The target is a DUF2507 domain-containing protein from Bacillaceae.

Target sequence: MVRVALNYAIMIEQVKQKGYKESEIINALKTQDMEFFEECGNGLPNWETLHSYYVKNEEAVRSLIAGDYEITFLTKGTLKRLLHIKYGLTEGKDFEDKGEVLVNLTLKKSKFSSLSSVLAKNWSIIIVKEDSVHVTFNIELAIKSGKR

Starting minibinder sequence: SNMTIEELFIRLAKRADQIKDEKARLKSSFLLEELHHEHGNDISSDELRQAIKEKGNDPLFEIFDEVMAE

Here is the predicted structure of the unmutated complex.
Amino acid sequence: MVRVALNYAIMIEQVKQKGYKESEIINALKTQDMEFFEECGNGLPNWETLHSYYVKNEEAVRSLIAGDYEITFLTKGTLKRLLHIKYGLTEGKDFEDKGEVLVNLTLKKSKFSSLSSVLAKNWSIIIVKEDSVHVTFNIELAIKSGKR
Amino acid sequence: SNMTIEELFIRLAKRADQIKDEKARLKSSFLLEELHHEHGNDISSDELRQAIKEKGNDPLFEIFDEVMAE
């Protein structure tokens, strides 16, 4: 398992969502095929950032493609971006932001397990309820600021 | 004064979320996350300040000095 910044994970996720295999992604990285990546989505800040990371961290990128990673740290804004891009959860539709907690998120168990494995440890998941298919949960800061 | 580097990153993240301009907010948040990834808790506040300065992110640099003055 590799620890990564969100931008690398999201750049890889955009490519995976187009249906490309690991070999295709690695080949595009090796050949610096920026047009390939631009057609998949937005670089963060640019696709050269992913290429530069790959050159120094080839095995980490293979772990990212495999989904075997943990994000090191998330702001609330970038957490919402992760939830939207990777898990299809939209603020106002699928959850509510109550300041230091995001509330009423629901995922199928397989997607919940995925989120639990990648979520930066500065956030904690609090399960509200669970049935045979879905988990309903909140996400809150692991170290609360004392805003009471 | 006795704020840990872990607490500093948390406070910076909260302040970065308050940036009104969405583009500036995301740019500052991604830089903060990248610096956390690179250094973890193995960086001093002075070194983190210098790293932000070298990246040229004025909103995050201003936020850093405000948080440290608290």
């Amino acid at each position: 398992m590799v620890r990564v910044a969100l931008n690398y994970a999201i750049m890889i996720e955009q490519v995976k969502q187009k249906g490309y295999k690991e070999s295709e992604i690695i080949n595009a990285l090796k050949t610096q095929d920026m047009e390939f990546f631009e057609e998949c989505g937005n670089g963060l800040p640019n696709w050269e950032t992913l290429h530069s990371y790959y050159v120094k961290n080839e095995e980490a990128v293979r772990s990212l493609i495999a989904g075997d990673y943990e994000i090191t740290f998330l702001t609330k804004g970038t957490l919402k971006r992760l939830l939207h891009i990777k898990y299809g959860l939209t603020e106002g539709k699928d959850f509510e932001d109550k300041g230091e907690v995001l509330v009423n998120l629901t995922l199928k168990k397989s997607k919940f397990s995925s989120l639990s494995s990648v979520l930066a440890k500065n956030w904690s998941i609090i399960i509200v309820k669970e049935d045979s298919v879905h988990v309903t949960f909140n996400i809150e800061l692991a170290i609360k600021s004392g805003k009471r | 004064s006795n704020m840990t580097i872990e607490e500093l990153f948390i406070r910076l993240a909260k302040r970065a979320d308050q940036i009104k301009d969405e583009k500036a907010r995301l740019k500052s948040s991604f830089l903060l996350e990248e610096l956390h990834h690179e250094h973890g808790n193995d960086i001093s506040s002075d070194e983190l300040r210098q790293a932000i300065k070298e990246k040229g992110n004025d909103p995050l640099f201003e936020i850093f000095d405000e948080v440290m003055a608290e």

All structures and effects on binding described here are computed, not measured, and reflect how a structure prediction model judges the interface.

The first variant changes the binder's alanine 13 to asparagine in helix 1 and its phenylalanine 30 to glutamine in helix 2. Predicted binding is reduced. Both mutations replace a nonpolar side chain with an amide, but neither the starting design nor the variant can be placed reliably on the target, so no contact explains the difference. The starting sequence remains the working design.

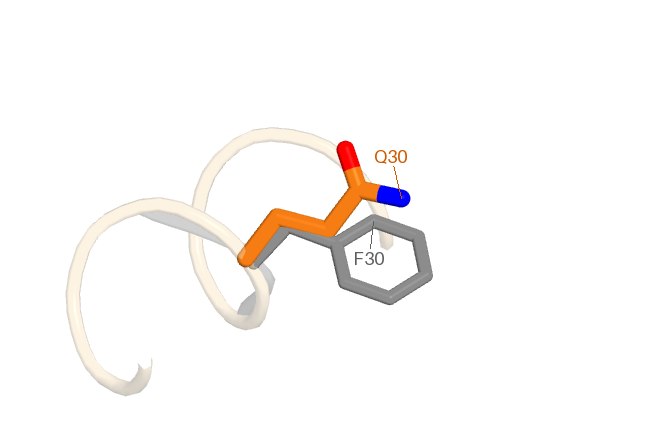
Phenylalanine 30 to glutamine, with the old binder laid onto the new pose, the old side chain gray and the new one orange; target residues, blue in close-ups, are too distant to appear. The close-ups each come from a single predicted structure, whose polar contacts are dashed; the discussion ignores those that don't recur across predictions.

Changing aspartate 17 to leucine in helix 1 and leucine 32 to valine in helix 2 is expected to hurt. The first helix loses a charged hydrogen-bond acceptor, and the second gains a β-branched residue, generally less comfortable in a helix. With the binding mode unresolved, either could be responsible.

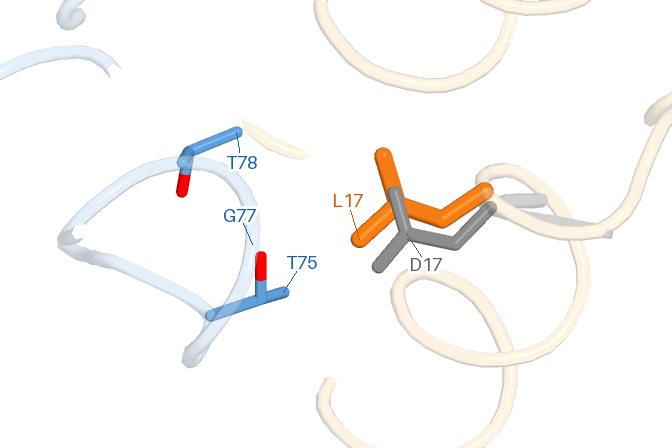
Aspartate 17 to leucine near target Thr75, Gly77 and Thr78, with the old binder laid onto the new pose.

Isoleucine 10 to threonine with alanine 13 to valine gives a poorer predicted binder. These positions lie about a turn apart on helix 1, so the pair redistributes bulk and polarity along one face. The modelled complex is too uncertain to show how the target responds.

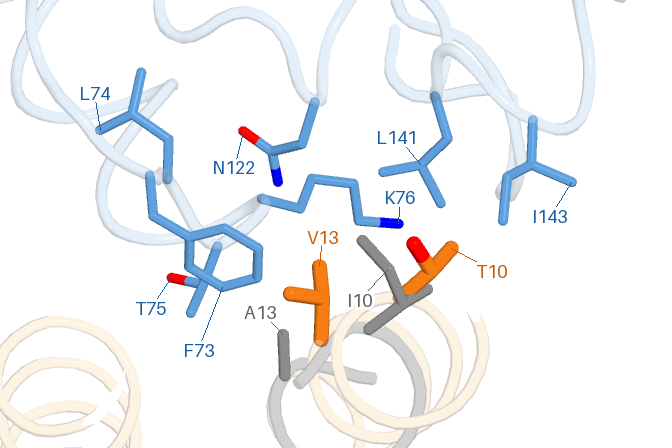
Alanine 13 to valine and isoleucine 10 to threonine, with target Phe73, Thr75, Asn122 and Leu141.

Three mutations in helix 2, leucine 26 to phenylalanine, phenylalanine 30 to tyrosine and glutamate 33 to lysine, are together predicted to be deleterious. They add an aromatic ring, add a hydroxyl and reverse a charge. Without a dependable placement on the target, their effects cannot be separated.

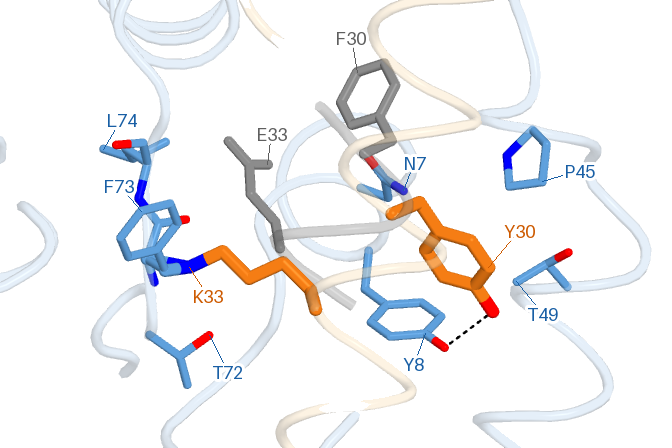
Glutamate 33 to lysine and phenylalanine 30 to tyrosine, with target Asn7, Tyr8, Thr72 and Phe73.

When alanine 13 to leucine is paired with leucine 32 to phenylalanine, predicted binding is reduced. Both helices gain hydrophobic bulk, which generally pays only where there is room to bury it. No well-defined complex emerges here.

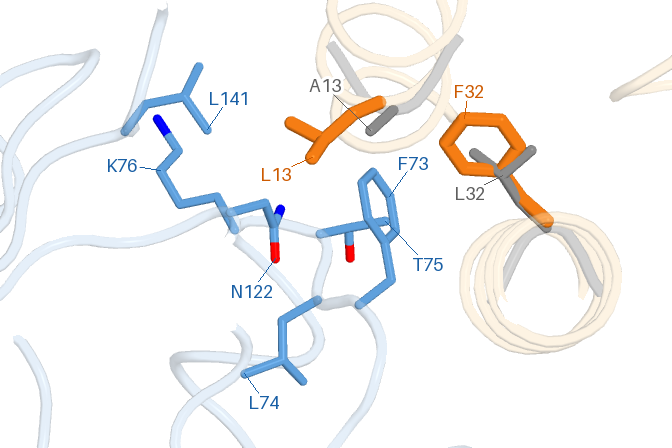
Alanine 13 to leucine and leucine 32 to phenylalanine, with target Phe73, Leu74 and Thr75.

Aspartate 17 to glutamate, together with glutamate 34 to lysine in helix 2, is expected to hurt. One mutation extends a carboxylate by a methylene group, and the other turns a negative charge positive. The binder's position remains uncertain, leaving the cause open.

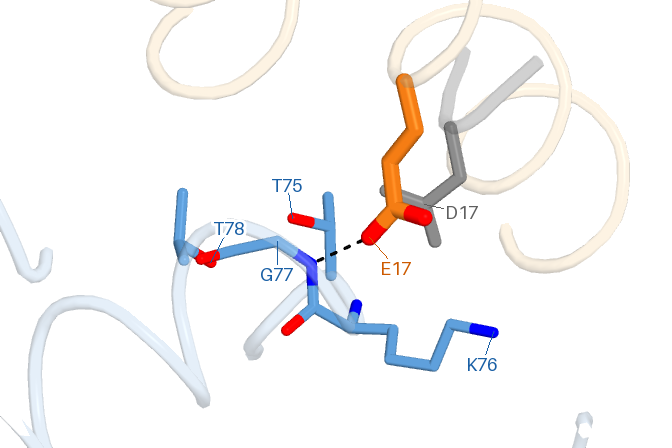
Aspartate 17 to glutamate beside target Thr75, Lys76, Gly77 and Thr78.

The variant with phenylalanine 9 to leucine and alanine 13 to leucine is a poorer predicted binder. On neighboring turns of helix 1, a flat ring and a small methyl group both give way to branched aliphatic chains. There are again no trustworthy contacts to compare.

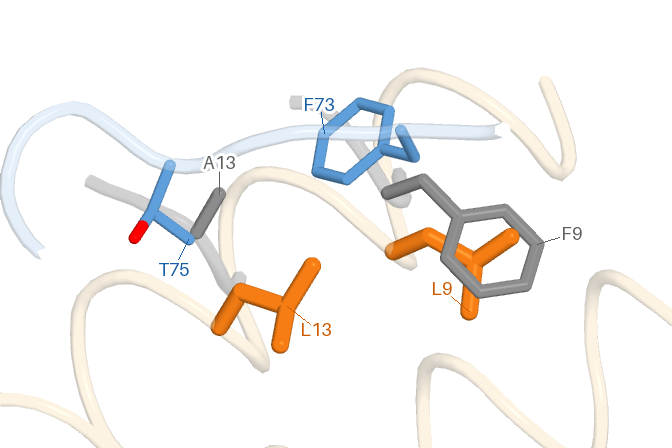
Alanine 13 to leucine and phenylalanine 9 to leucine, with target Phe73 and Thr75.

Combining alanine 13 to leucine with glutamate 33 to serine is predicted to be deleterious, and the binding mode is still undefined. Every replacement of the binder's Ala13 so far has enlarged it and accompanied a setback. This suggests a preference for a small residue, although the position has never been changed alone.

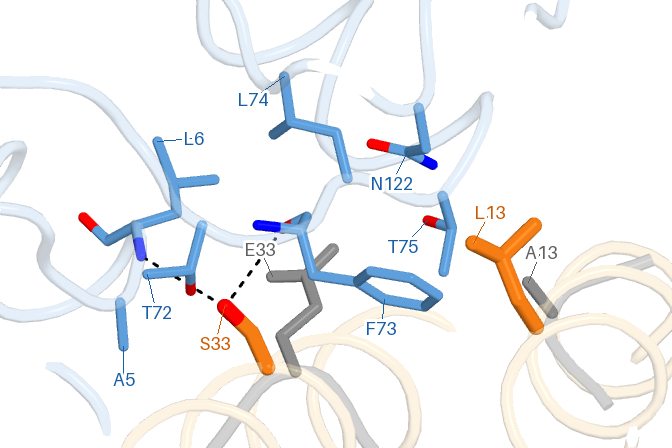
Glutamate 33 to serine and alanine 13 to leucine, with target Ala5, Leu6, Phe73 and Thr75.

With isoleucine 10 to glutamine and phenylalanine 30 to tyrosine, predicted binding is greatly improved. The binder now takes up a well-defined position. Its Gln10 rests against target Leu141, while Tyr30 lies against target Asn7, Leu44 and Thr78 and forms a hydrogen bond to Arg81. Tyrosine plausibly suits this mixed surface because it offers both a ring to bury and a polar tip. Yet the same mutation accompanied a setback alongside Phe26 and Lys33 in the binder, so it is not sufficient in every setting, and its share cannot be separated from that of Gln10. This variant becomes the working design.

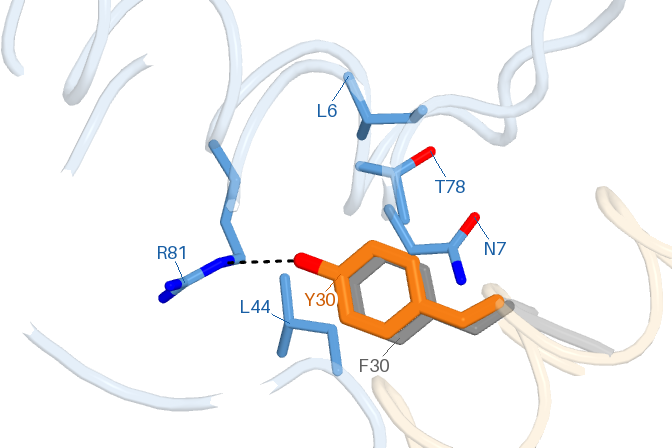
Phenylalanine 30 to tyrosine among target Leu6, Asn7, Leu44, Thr78 and Arg81.

In helix 1, glutamate 6 to phenylalanine, lysine 14 to asparagine and aspartate 17 to leucine are together expected to hurt severely. In the working design, Glu6 leans on target Ile143 and Lys14 only grazes target Glu100. Asp17 does more, lying against target Lys76 and hydrogen bonding to Thr75 and the backbone of Lys76 and Gly77. The variant can no longer be placed reliably. A carboxylate is a natural partner for backbone amides, whereas a leucine side chain cannot hydrogen bond, making position 17 the likeliest cause.

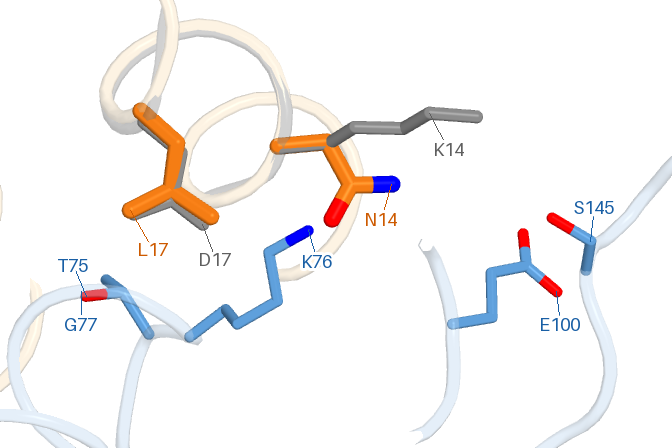
Aspartate 17 to leucine and lysine 14 to asparagine near target Thr75, Lys76, Gly77 and Glu100, with the variant laid onto the earlier design's pose.

Glutamate 6 to aspartate, phenylalanine 9 to histidine and glutamate 34 to leucine yield a poorer predicted binder. The shorter Asp6 loses touch with target Ile143, and His9 merely brushes target Phe73, against which Phe9 was seated. Leu34 trades a hydrogen bond to target Asn7 for packing against Asn7 and Tyr8. The bond from binder Tyr30 to target Arg81 also disappears. The new packing apparently fails to offset the combined losses.

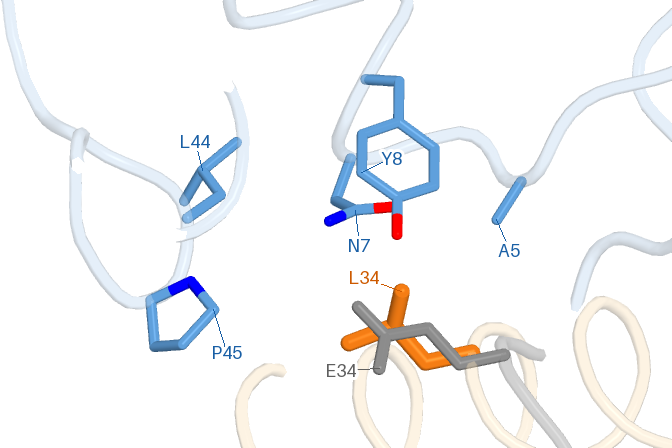
Glutamate 34 to leucine, with target Ala5, Asn7, Tyr8, Leu44 and Pro45.

Leucine 26 to isoleucine, glutamate 33 to aspartate and glutamate 34 to aspartate are predicted to be strongly deleterious as a set. Beforehand, Leu26 lies against target Arg81 and Glu34 bonds to target Asn7. Glu33 fits against target Phe73 and Thr78, with hydrogen bonds to Thr78 and the backbone of Thr75. Afterward, no clear binding mode remains. Since all charges are preserved, reach and shape probably matter: aspartate may be too short for these bonds, and both aspartate and isoleucine favor a helix less than the residues they replace.

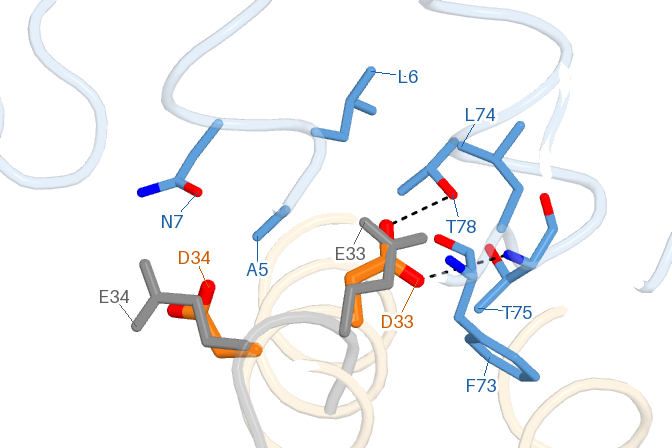
Glutamate 33 to aspartate and glutamate 34 to aspartate, with target Asn7, Phe73, Thr75 and Thr78.

For phenylalanine 9 to isoleucine, tyrosine 30 to phenylalanine and glutamate 33 to glutamine, predicted binding is sharply reduced. The variant, whose placement becomes uncertain, gives up the ring that meets target Phe73, the hydroxyl available to target Arg81, and the charge on the group that bonds to target Thr75 and Thr78. Glutamine matches glutamate in length but replaces an accepting oxygen with a donor group, which may suit that site poorly. Any of the three mutations could contribute.

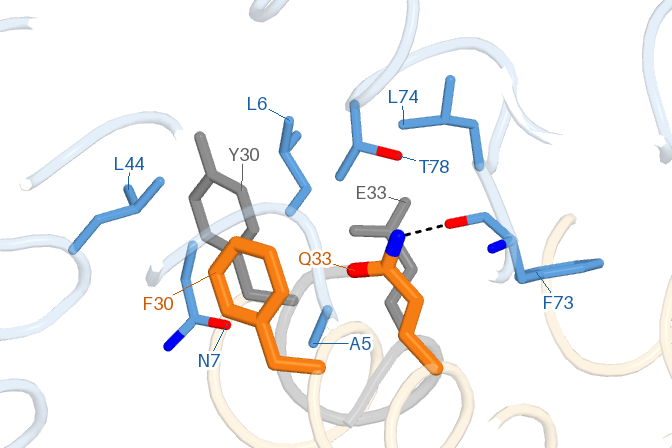
Glutamate 33 to glutamine and tyrosine 30 to phenylalanine, with target Asn7, Leu44, Phe73 and Thr78.

Pairing phenylalanine 9 to glutamate with aspartate 17 to glycine makes a much poorer predicted binder, with no dependable position on the target. A charge replaces the aromatic partner of target Phe73, and glycine has no side chain to engage target Thr75, Lys76 and Gly77. Glycine also tends to loosen helices, so helix 1 may lose rigidity along with its contacts.

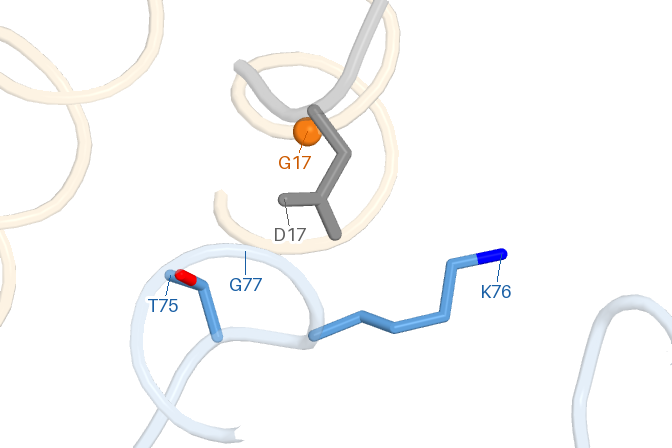
Aspartate 17 to glycine beside target Thr75, Lys76 and Gly77.

Isoleucine 5 to methionine and phenylalanine 9 to tyrosine, both in helix 1, are together expected to help greatly. Position 5 makes no consistent contact with the target before or after, and Tyr9 sits against target Phe73 as Phe9 did. Unlike the earlier replacements at position 9, tyrosine keeps a six-membered aromatic ring, which may be why it is tolerated. The contacts do not account for the large gain. Both mutations join the working design.

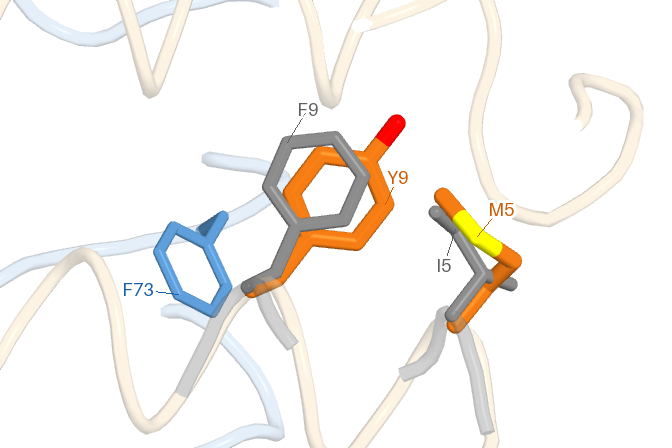
Phenylalanine 9 to tyrosine and isoleucine 5 to methionine, with target Phe73.

Alanine 13 to lysine in helix 1 with serine 29 to alanine in helix 2 is predicted to be highly deleterious. In the working design, Ala13 nestles against target Phe73 and Thr75, and the binder's Ser29 also meets that threonine. The variant loses this defined arrangement. A long, charged lysine probably cannot fit where a methyl group sits, in keeping with the earlier asparagine, valine and leucine variants, though removing the serine hydroxyl may also matter.

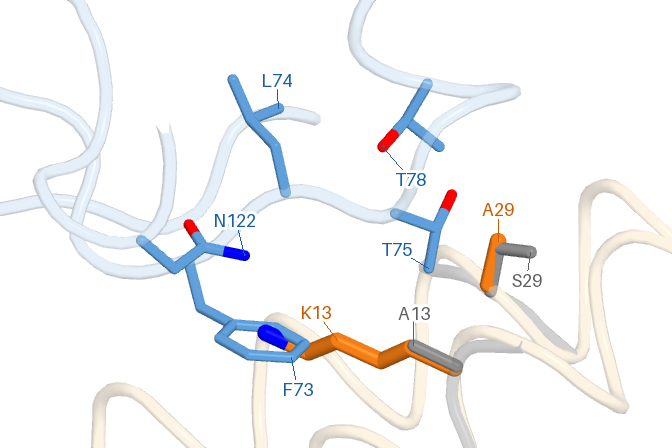
Alanine 13 to lysine and serine 29 to alanine near target Phe73, Thr75 and Thr78, with the variant laid onto the earlier design's pose.

With glutamine 10 to arginine, leucine 26 to glutamate and histidine 37 to glutamine, predicted binding is essentially unchanged. Gln10 by now only skims target Phe73, Asn122 and Leu141, and Arg10 has similarly slight contact with target Lys144. Glu26 replaces packing against target Arg81 with a salt bridge. In helix 2, Gln37 keeps the histidine's contacts with target Val4 and Ala5, and adds contact with Tyr8 and a hydrogen bond to the Ala5 backbone. Meanwhile, binder Ser29 parts from target Thr75. That loss, or the cost of stripping water from polar groups, may cancel the gains. These mutations are not kept.

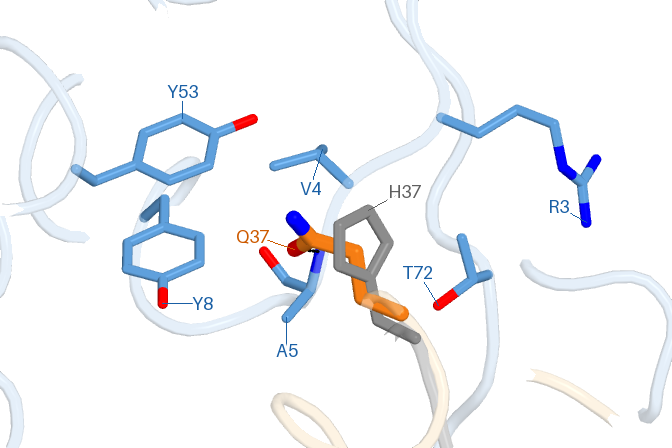
Histidine 37 to glutamine, with target Arg3, Val4, Ala5 and Tyr8.

Serine 28 to valine and glutamate 34 to serine in helix 2, with glutamate 62 to glutamine in helix 4, are predicted to be beneficial. Positions 28 and 62 have no lasting contact with the target in either design. Glu34 had packed against and hydrogen bonded to target Asn7, whereas Ser34 only grazes target Ala5, and the bond from binder Tyr30 to target Arg81 is lost. The contacts therefore do not explain the gain, which might instead reflect reduced negative charge or an effect within the binder. All three mutations enter the working design.

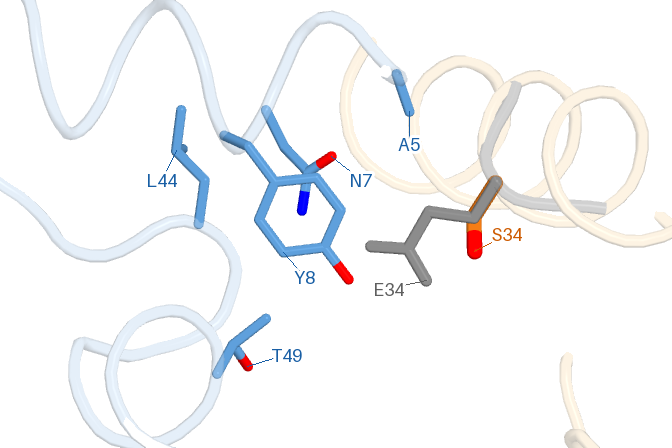
Glutamate 34 to serine, with target Ala5, Asn7, Tyr8, Leu44 and Thr49.

This working design is the best overall, a far better predicted binder than the start, with a confidently modelled interface. It carries isoleucine 5 to methionine, phenylalanine 9 to tyrosine, isoleucine 10 to glutamine, serine 28 to valine, phenylalanine 30 to tyrosine, glutamate 34 to serine and glutamate 62 to glutamine.

Final sequence: SNMTMEELYQRLAKRADQIKDEKARLKVSYLLESLHHEHGNDISSDELRQAIKEKGNDPLFQIFDEVMAE

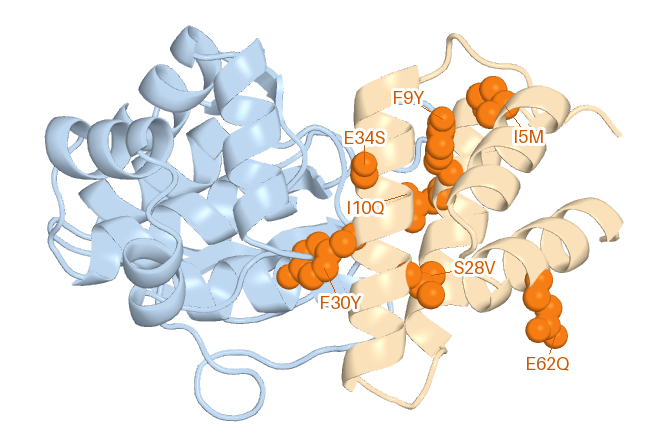
The whole final complex, with the target pale blue, the binder pale orange and the side chains that differ from the start as orange spheres.

The predictions favor a binder whose first two helices converge on the target's stretch from Phe73 to Thr78, with carboxylates placed to meet its backbone. Binder Asp17 bonds to the backbone of target Lys76 and Gly77, and binder Glu33 to target Thr78 and the backbone of Thr75. They also favor an aromatic ring at position 9, tyrosine in the best design, against target Phe73, and small residues at 13 and 29 beside target Thr75. At position 30 they favor tyrosine, spread across target Leu6, Asn7, Leu44 and Thr78, although its hydrogen bond to Arg81 appears dispensable.

Around this center, binder Glu6 forms a salt bridge with target Lys144, binder Leu26 rests on target Arg81, and binder His36 meets target Thr72 and Phe73. Binder His37 lies against target Val4 and Ala5 and bonds to the Arg3 backbone. Positions 10, 26 and 37 appear to accept some polar alternatives, and a small serine serves at 34.

Because every variant combines mutations, preferences at single positions remain inferences. Within that limit, the predictions argue against enlarging the binder's Ala13, replacing its Asp17, shortening Glu33 or removing its negative charge, and putting an aliphatic, acidic or histidine side chain at position 9.